Designing a minibinder against an Hpt domain-containing protein

The binder covers a mostly helical surface on an Hpt domain-containing protein from Pseudodesulfovibrio indicus, where leucine, isoleucine and tyrosine side chains lie among charged and polar ones.

Target sequence: MPRIPVTVDPELEPIMARYLDLRRQELIALKAALDKEDYDSVIEFGHTLKGNGSSYGFPRLSELGRELEGAGAARDRDAAIELAGEVGYFLDNVDITFG

Starting binder, 73 residues: SEKKRRYRRLRPMIQDLADQAMRLWIYLRRIEDDSDDEEIVEVAKEAMKEVRDLIEELLDLQKEVLKKEIEED

In silico complex, binder last:
Amino acid sequence: MPRIPVTVDPELEPIMARYLDLRRQELIALKAALDKEDYDSVIEFGHTLKGNGSSYGFPRLSELGRELEGAGAARDRDAAIELAGEVGYFLDNVDITFG
Amino acid sequence: SEKKRRYRRLRPMIQDLADQAMRLWIYLRRIEDDSDDEEIVEVAKEAMKEVRDLIEELLDLQKEVLKKEIEED
């Protein structure tokens, strides 16, 4: 299984751990919201990832956030589920190098 | 619940503050990188440390608010 390598400033290490952990917890909550067809939650989570992923060194999260926001606006359950899975895959496989 | 809705509204506010603080850190880093004045570099480094600590606190606060939002289910 290939890792997803990301290089980040070493001074940001505790921030990156907190940022990623928070996104993981939000994703769990999002999957529960999708079971209830809560597309406002999908839009909100997508907007979060789109707005800050790149700033924290994760442009892939910003890309997924944009797509997820669009899926939520379209109330496209299948797309939202697939994109949530792609976010989960990124979060489970990102491998941060501090340098 | 009404508490759940209040926690849900707080999360984007805290997130925005954390994101703004991250931008401050990036700009202070540019000042540190672009200056060859030792006093300016030292002050920038001290400010960066304080901003980094603030970001950590804001993310910890957001985690606590998310936890409380989930508990209101």
């Amino acid at each position: 299984m290939p890792r997803i390598p990301v290089t980040v400033d070493p001074e940001l290490e505790p921030i990156m751990a907190r940022y990623l952990d928070l996104r993981r917890q939000e994703l769990i909550a999002l999957k529960a919201a999708l079971d209830k067809e809560d597309y406002d939650s999908v839009i909100e989570f997508g907007h979060t990832l789109k707005g800050n992923g790149s700033s924290y060194g994760f442009p892939r999260l910003s890309e997924l956030g944009r797509e997820l926001e669009g899926a939520g606006a379209a109330r496209d359950r299948d797309a939202a589920i697939e994109l949530a899975g792609e976010v989960g895959y990124f979060l489970d496989n990102v491998d941060i190098t501090f340098g | 619940s009404e508490k759940k809705r209040r926690y849900r509204r707080l999360r984007p506010m805290i997130q925005d503050l954390a994101d703004q603080a991250m931008r401050l850190w990036i700009y202070l880093r540019r000042i540190e990188d672009d200056s060859d004045d030792e006093e300016i570099v030292e002050v920038a480094k001290e400010a960066m440390k304080e901003v980094r600590d603030l970001i950590e606190e804001l993310l910890d606060l957001q985690k606590e608010v998310l936890k409380k939002e989930i508990e209101e289910d």

The binder's first helix runs from the target's D38 and E44 past N52 to L12 and D9. Its second helix follows the target from E11 to E26. All structures and binding effects here are computed, and none has been measured. Each trial makes one or more replacements in the working design, the best binder so far.

1. Binder K63, in the second helix, forms a salt bridge with target D21 and rests against Q25. Does K63->M compromise binding? No, it is a predicted improvement, and M63 enters the working design. Methionine lies against the target's D21, L22 and Q25. Covering L22 with a nonpolar chain probably outweighs losing both the salt bridge and a hydrogen bond from binder Q62 to target R23.

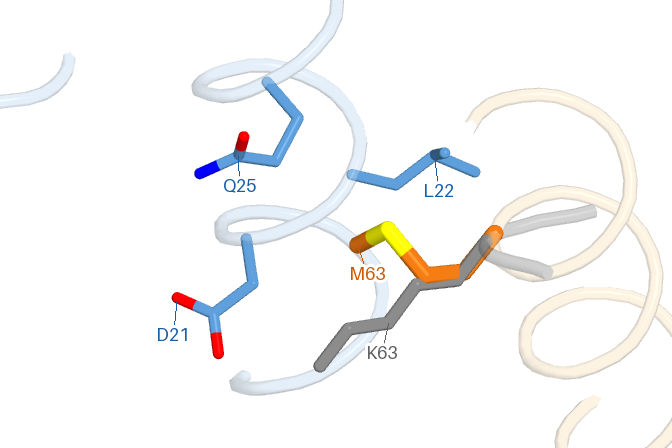
K63->M beside target D21, L22 and Q25, with the old side chain gray, the new one orange and target residues blue. Here and below, any dashes link polar atoms that lie close in one sampled model; the discussion ignores those that don't recur across predictions.

2. Binder R52, in the second helix, hydrogen-bonds to the backbone of target E11 and touches P14. Does R52->H make the binder stick better? No, predicted binding is worse, so R52 stays. Histidine keeps both contacts and adds target I15, so the contacts do not explain the decline.

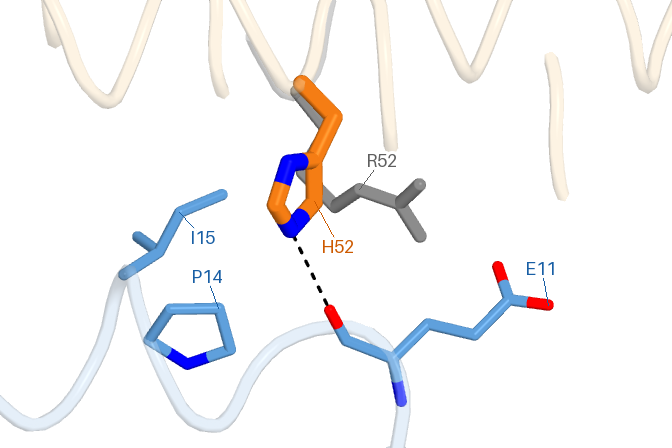
R52->H with target E11, P14 and I15.

3. Binder D19, in the first helix, hydrogen-bonds to target N52. What should D19->Y do to binding strength? Probably nothing: the prediction is about level, and D19 is retained. Tyrosine gives up the hydrogen bond and leans on target G51, which may be an even exchange.

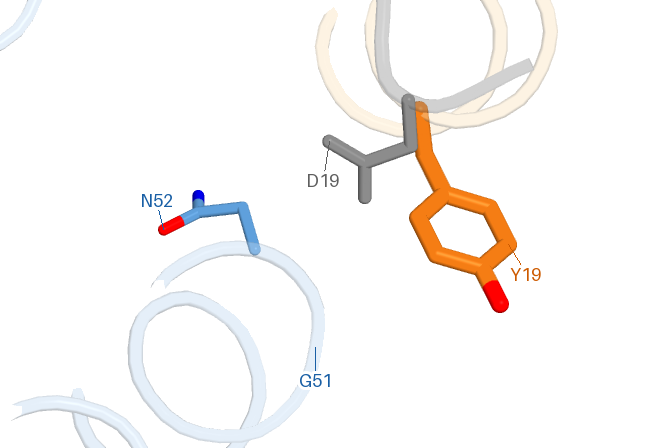
D19->Y with target G51 and N52.

4. Binder R52 meets target P14 and the backbone of E11. How does R52->E compare with the working design? It is predicted to match it and is not adopted. Glutamate touches target I15 instead, while binder R11 and R29 gain salt bridges to target E44 and E11, respectively. These may compensate, and a positive charge at position 52 appears dispensable.

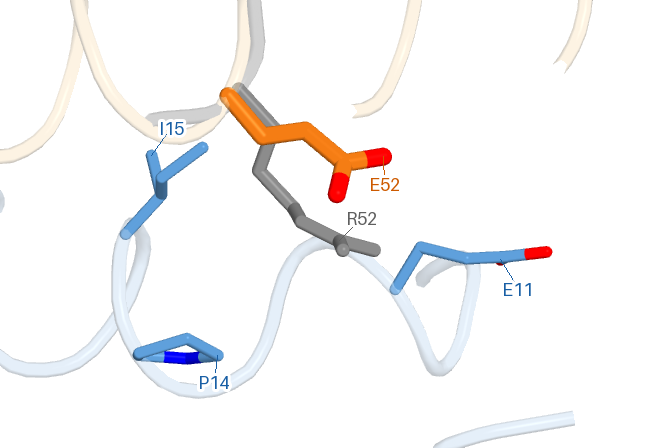
R52->E with target E11, P14 and I15.

5. Binder E56, in the second helix, touches target P14, I15 and R18, forming a salt bridge with the last. Does E56->A compromise binding? No, computed binding improves, and A56 is carried forward. Alanine touches only target R18, and binder W25 loses contact with target E11. The contacts alone do not explain the gain, but alanine favors helices and may avoid the cost of partly burying a charge beside nonpolar residues.

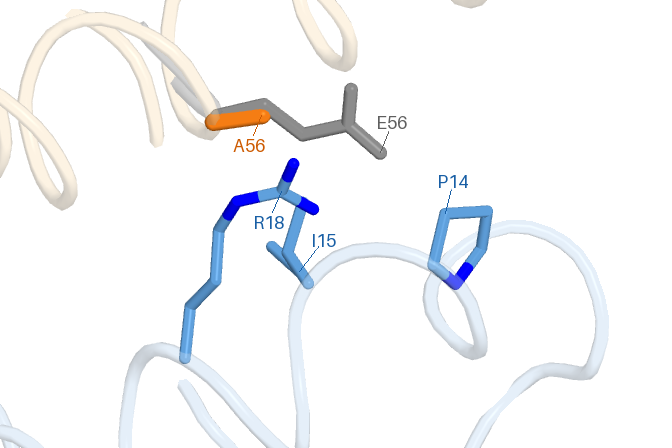
E56->A with target P14, I15 and R18.

6. Binder R29, in the first helix, makes a salt bridge to target D9. Does R29->H tighten the binder's hold? No, modelled binding stays roughly where it was, and R29 remains. Histidine hydrogen-bonds to the same aspartate, which suggests that either polar link serves.

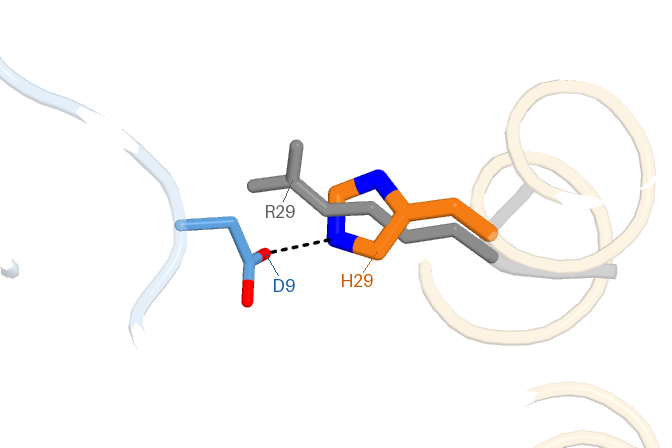
R29->H with target D9.

7. Binder R8, in the first helix, has salt bridges to target D38 and E44 and a hydrogen bond to S41. What would you expect from R8->Q? The prediction shows essentially no change, and R8 stays. Glutamine makes no lasting target contact. The arginine's interactions may be worth little because water competes for these charges.

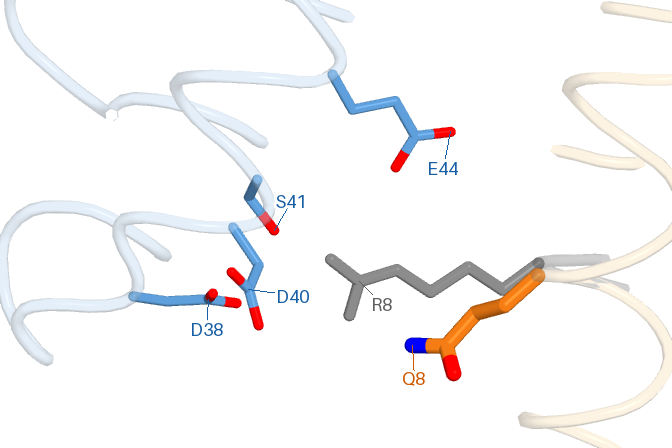
R8->Q with target D38, D40, S41 and E44.

8. Binder D60, in the second helix, lies against target R18 and pairs with its charge. How does D60->G fare against the working design? It comes out about equal in the prediction and is set aside. Glycine only grazes R18, but binder A56 trades its packing there for a backbone hydrogen bond, and binder W25 regains target E11. These shifts may offset the missing salt bridge.

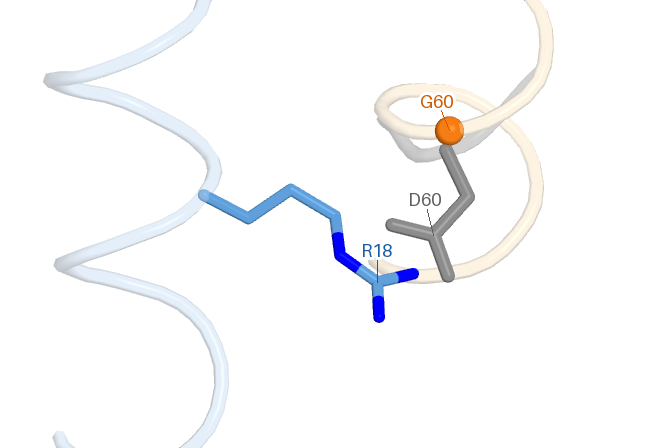
D60->G with target R18.

9. Binder L59, in the second helix, sits against target R18 and Y19. Does L59->M weaken binding? No, it is predicted to match the working design, which keeps L59. Methionine holds both contacts and reaches target L22 and Y56 as well. The cost of ordering a more flexible chain may cancel the benefit of that reach.

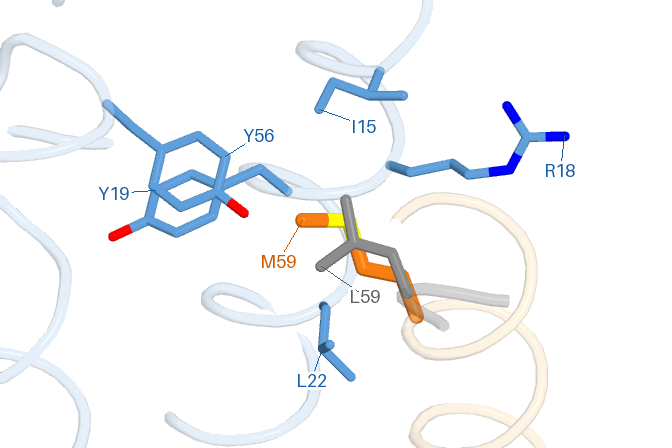
L59->M with target I15, R18, Y19, L22 and Y56.

10. Binder W25, in the first helix, touches target D9 and L12, while binder K67 and I70, late in the second, have no stable target partner. Does W25->F + K67->L + I70->M make the binder stick better? Yes, predicted binding improves, and all three join the working design. F25 meets target D9, E11 and L12, and both L67 and M70 settle against target Q25. Binder R52 swaps its hydrogen bond to the E11 backbone for packing, and both it and binder L59 gain target I15. A better-fitting ring or a longer contact surface could be responsible, but no single replacement can be credited.

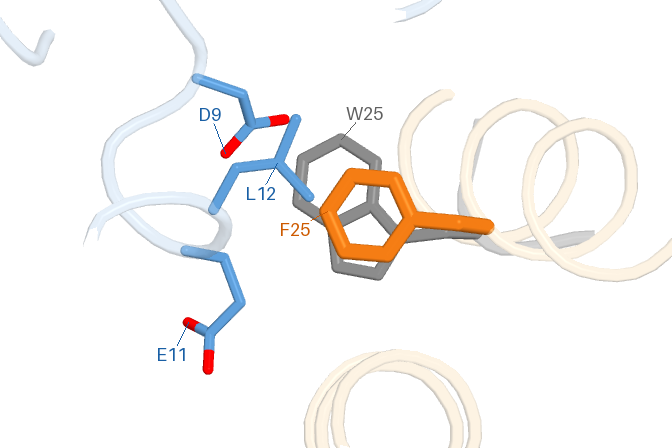
W25->F with target D9, E11 and L12.

11. Binder L61, in the second helix, has no lasting contact with the target. What is L61->K likely to do to binding? Nothing appreciable is predicted, and L61 stays. Lysine finds no partner either, probably because the position lies outside the interface.

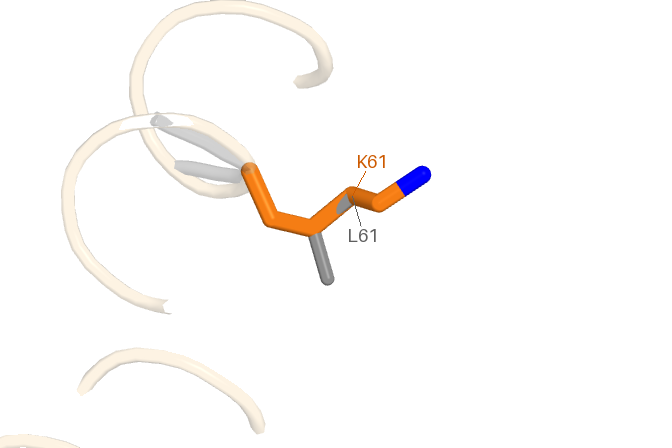
L61->K, with no target residue near enough to draw.

12. Binder L10, in the first helix, also lacks a regular target partner. How does L10->E measure up? Its computed binding is about that of the working design, so it is not taken up. Glutamate likewise stays unengaged, which may be why the added charge matters little.

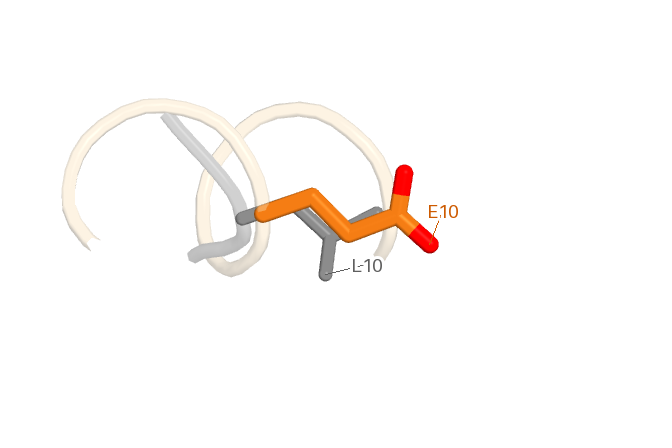
L10->E, with no target residue in drawing range.

13. Binder D73, in the loop that ends the chain, makes no persistent target contact. Does D73->S compromise binding? No, the two are predicted to bind alike, and D73 remains. Serine has no stable contact either, so this tip probably contributes little.

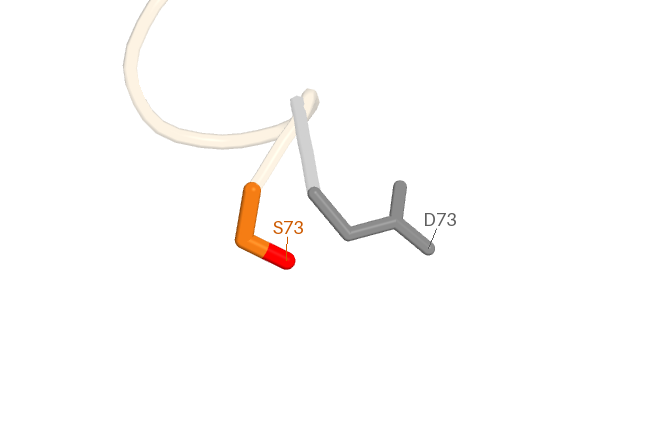
D73->S, with no target residue close enough to show.

14. Binder R8 still engages target D38, S41 and E44. Does R8->M improve the grip? No, expected binding hardly moves, and R8 is kept. Methionine merely brushes target E44. Together with the glutamine result, this suggests that the polar network here is dispensable.

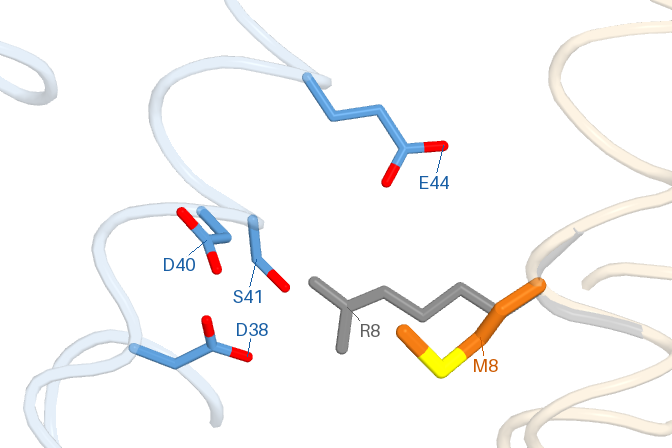
R8->M with target D38, D40, S41 and E44.

15. Binder R52 now lies along target E11, P14 and I15 and forms a salt bridge with E11. What should R52->Y do to binding strength? It is predicted to weaken it greatly, so R52 stays. Tyrosine keeps P14 and I15 but loses E11. On the binder's other helix, M22 loses target L12, and F25 loses target D9 and E11. Since histidine also fares worse while glutamate is tolerated, a rigid ring seems a likelier cause than the lost positive charge.

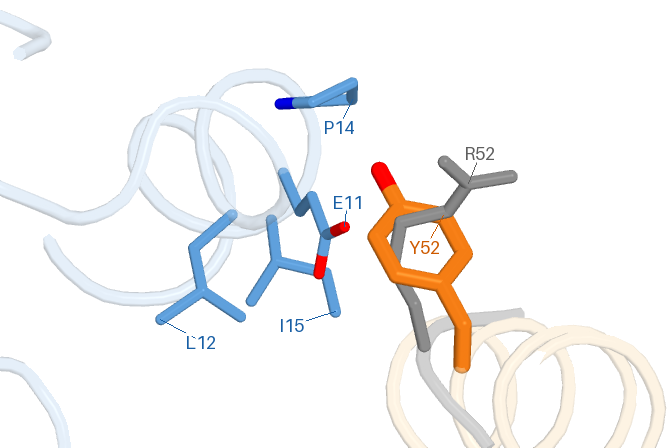
R52->Y with target E11, L12, P14 and I15.

16. In the binder's second helix, K49 grazes target E11, I55 touches target I15, and A56 touches target R18. How does K49->V + I55->V + A56->Q compare with the working design? It is predicted to underperform, and all three are dropped. V49 still only grazes E11, V55 meets target I15 and Y56, and Q56 touches I15 instead of R18. Binder D60 also stops resting against R18. Looser packing around that arginine, or valine's poor fit to helices, could contribute, but the replacements are not tested separately.

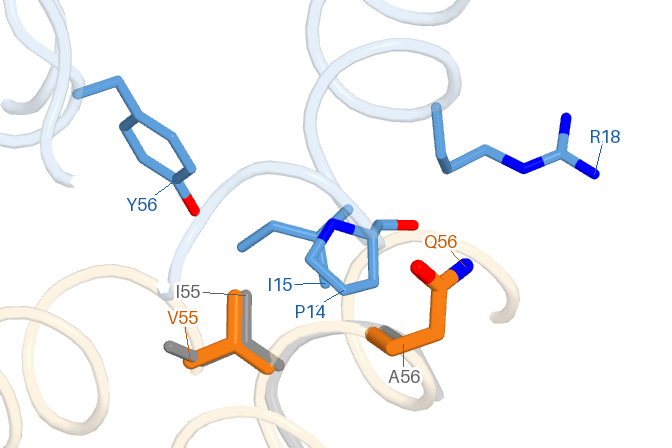
I55->V + A56->Q with target P14, I15, R18 and Y56.

The best design overall is the one from trial 10, carrying W25->F + E56->A + K63->M + K67->L + I70->M. It is predicted to bind far better than the starting binder, and its interface is modelled with confidence.

Final sequence: SEKKRRYRRLRPMIQDLADQAMRLFIYLRRIEDDSDDEEIVEVAKEAMKEVRDLIAELLDLQMEVLLKEMEED

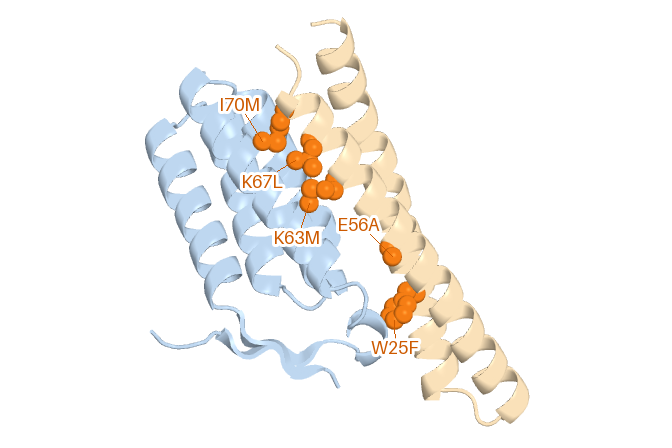
The final complex, with the target pale blue, the binder pale orange and side chains that differ from the start as orange spheres.

The predictions favor a second helix that lays mostly nonpolar side chains along the target from I15 to E26. Binder I55 and L59 cover target I15, a small alanine at 56 sits by target R18, and methionine at 63 reaches target L22. Binder L66, L67 and M70 gather around target Q25. On the first helix, binder M22 and F25 cover target L12, though F25, L67 and M70 are supported only as a set.

Polar contacts appear more negotiable, since binder positions 8, 19, 29 and 60 each tolerate the replacements tried, and changes away from the interface bring no predicted gain. At binder position 52, the predictions favor a flexible, charged side chain of either sign. They argue against histidine and especially tyrosine there, and against combining valines at 49 and 55 with glutamine at 56.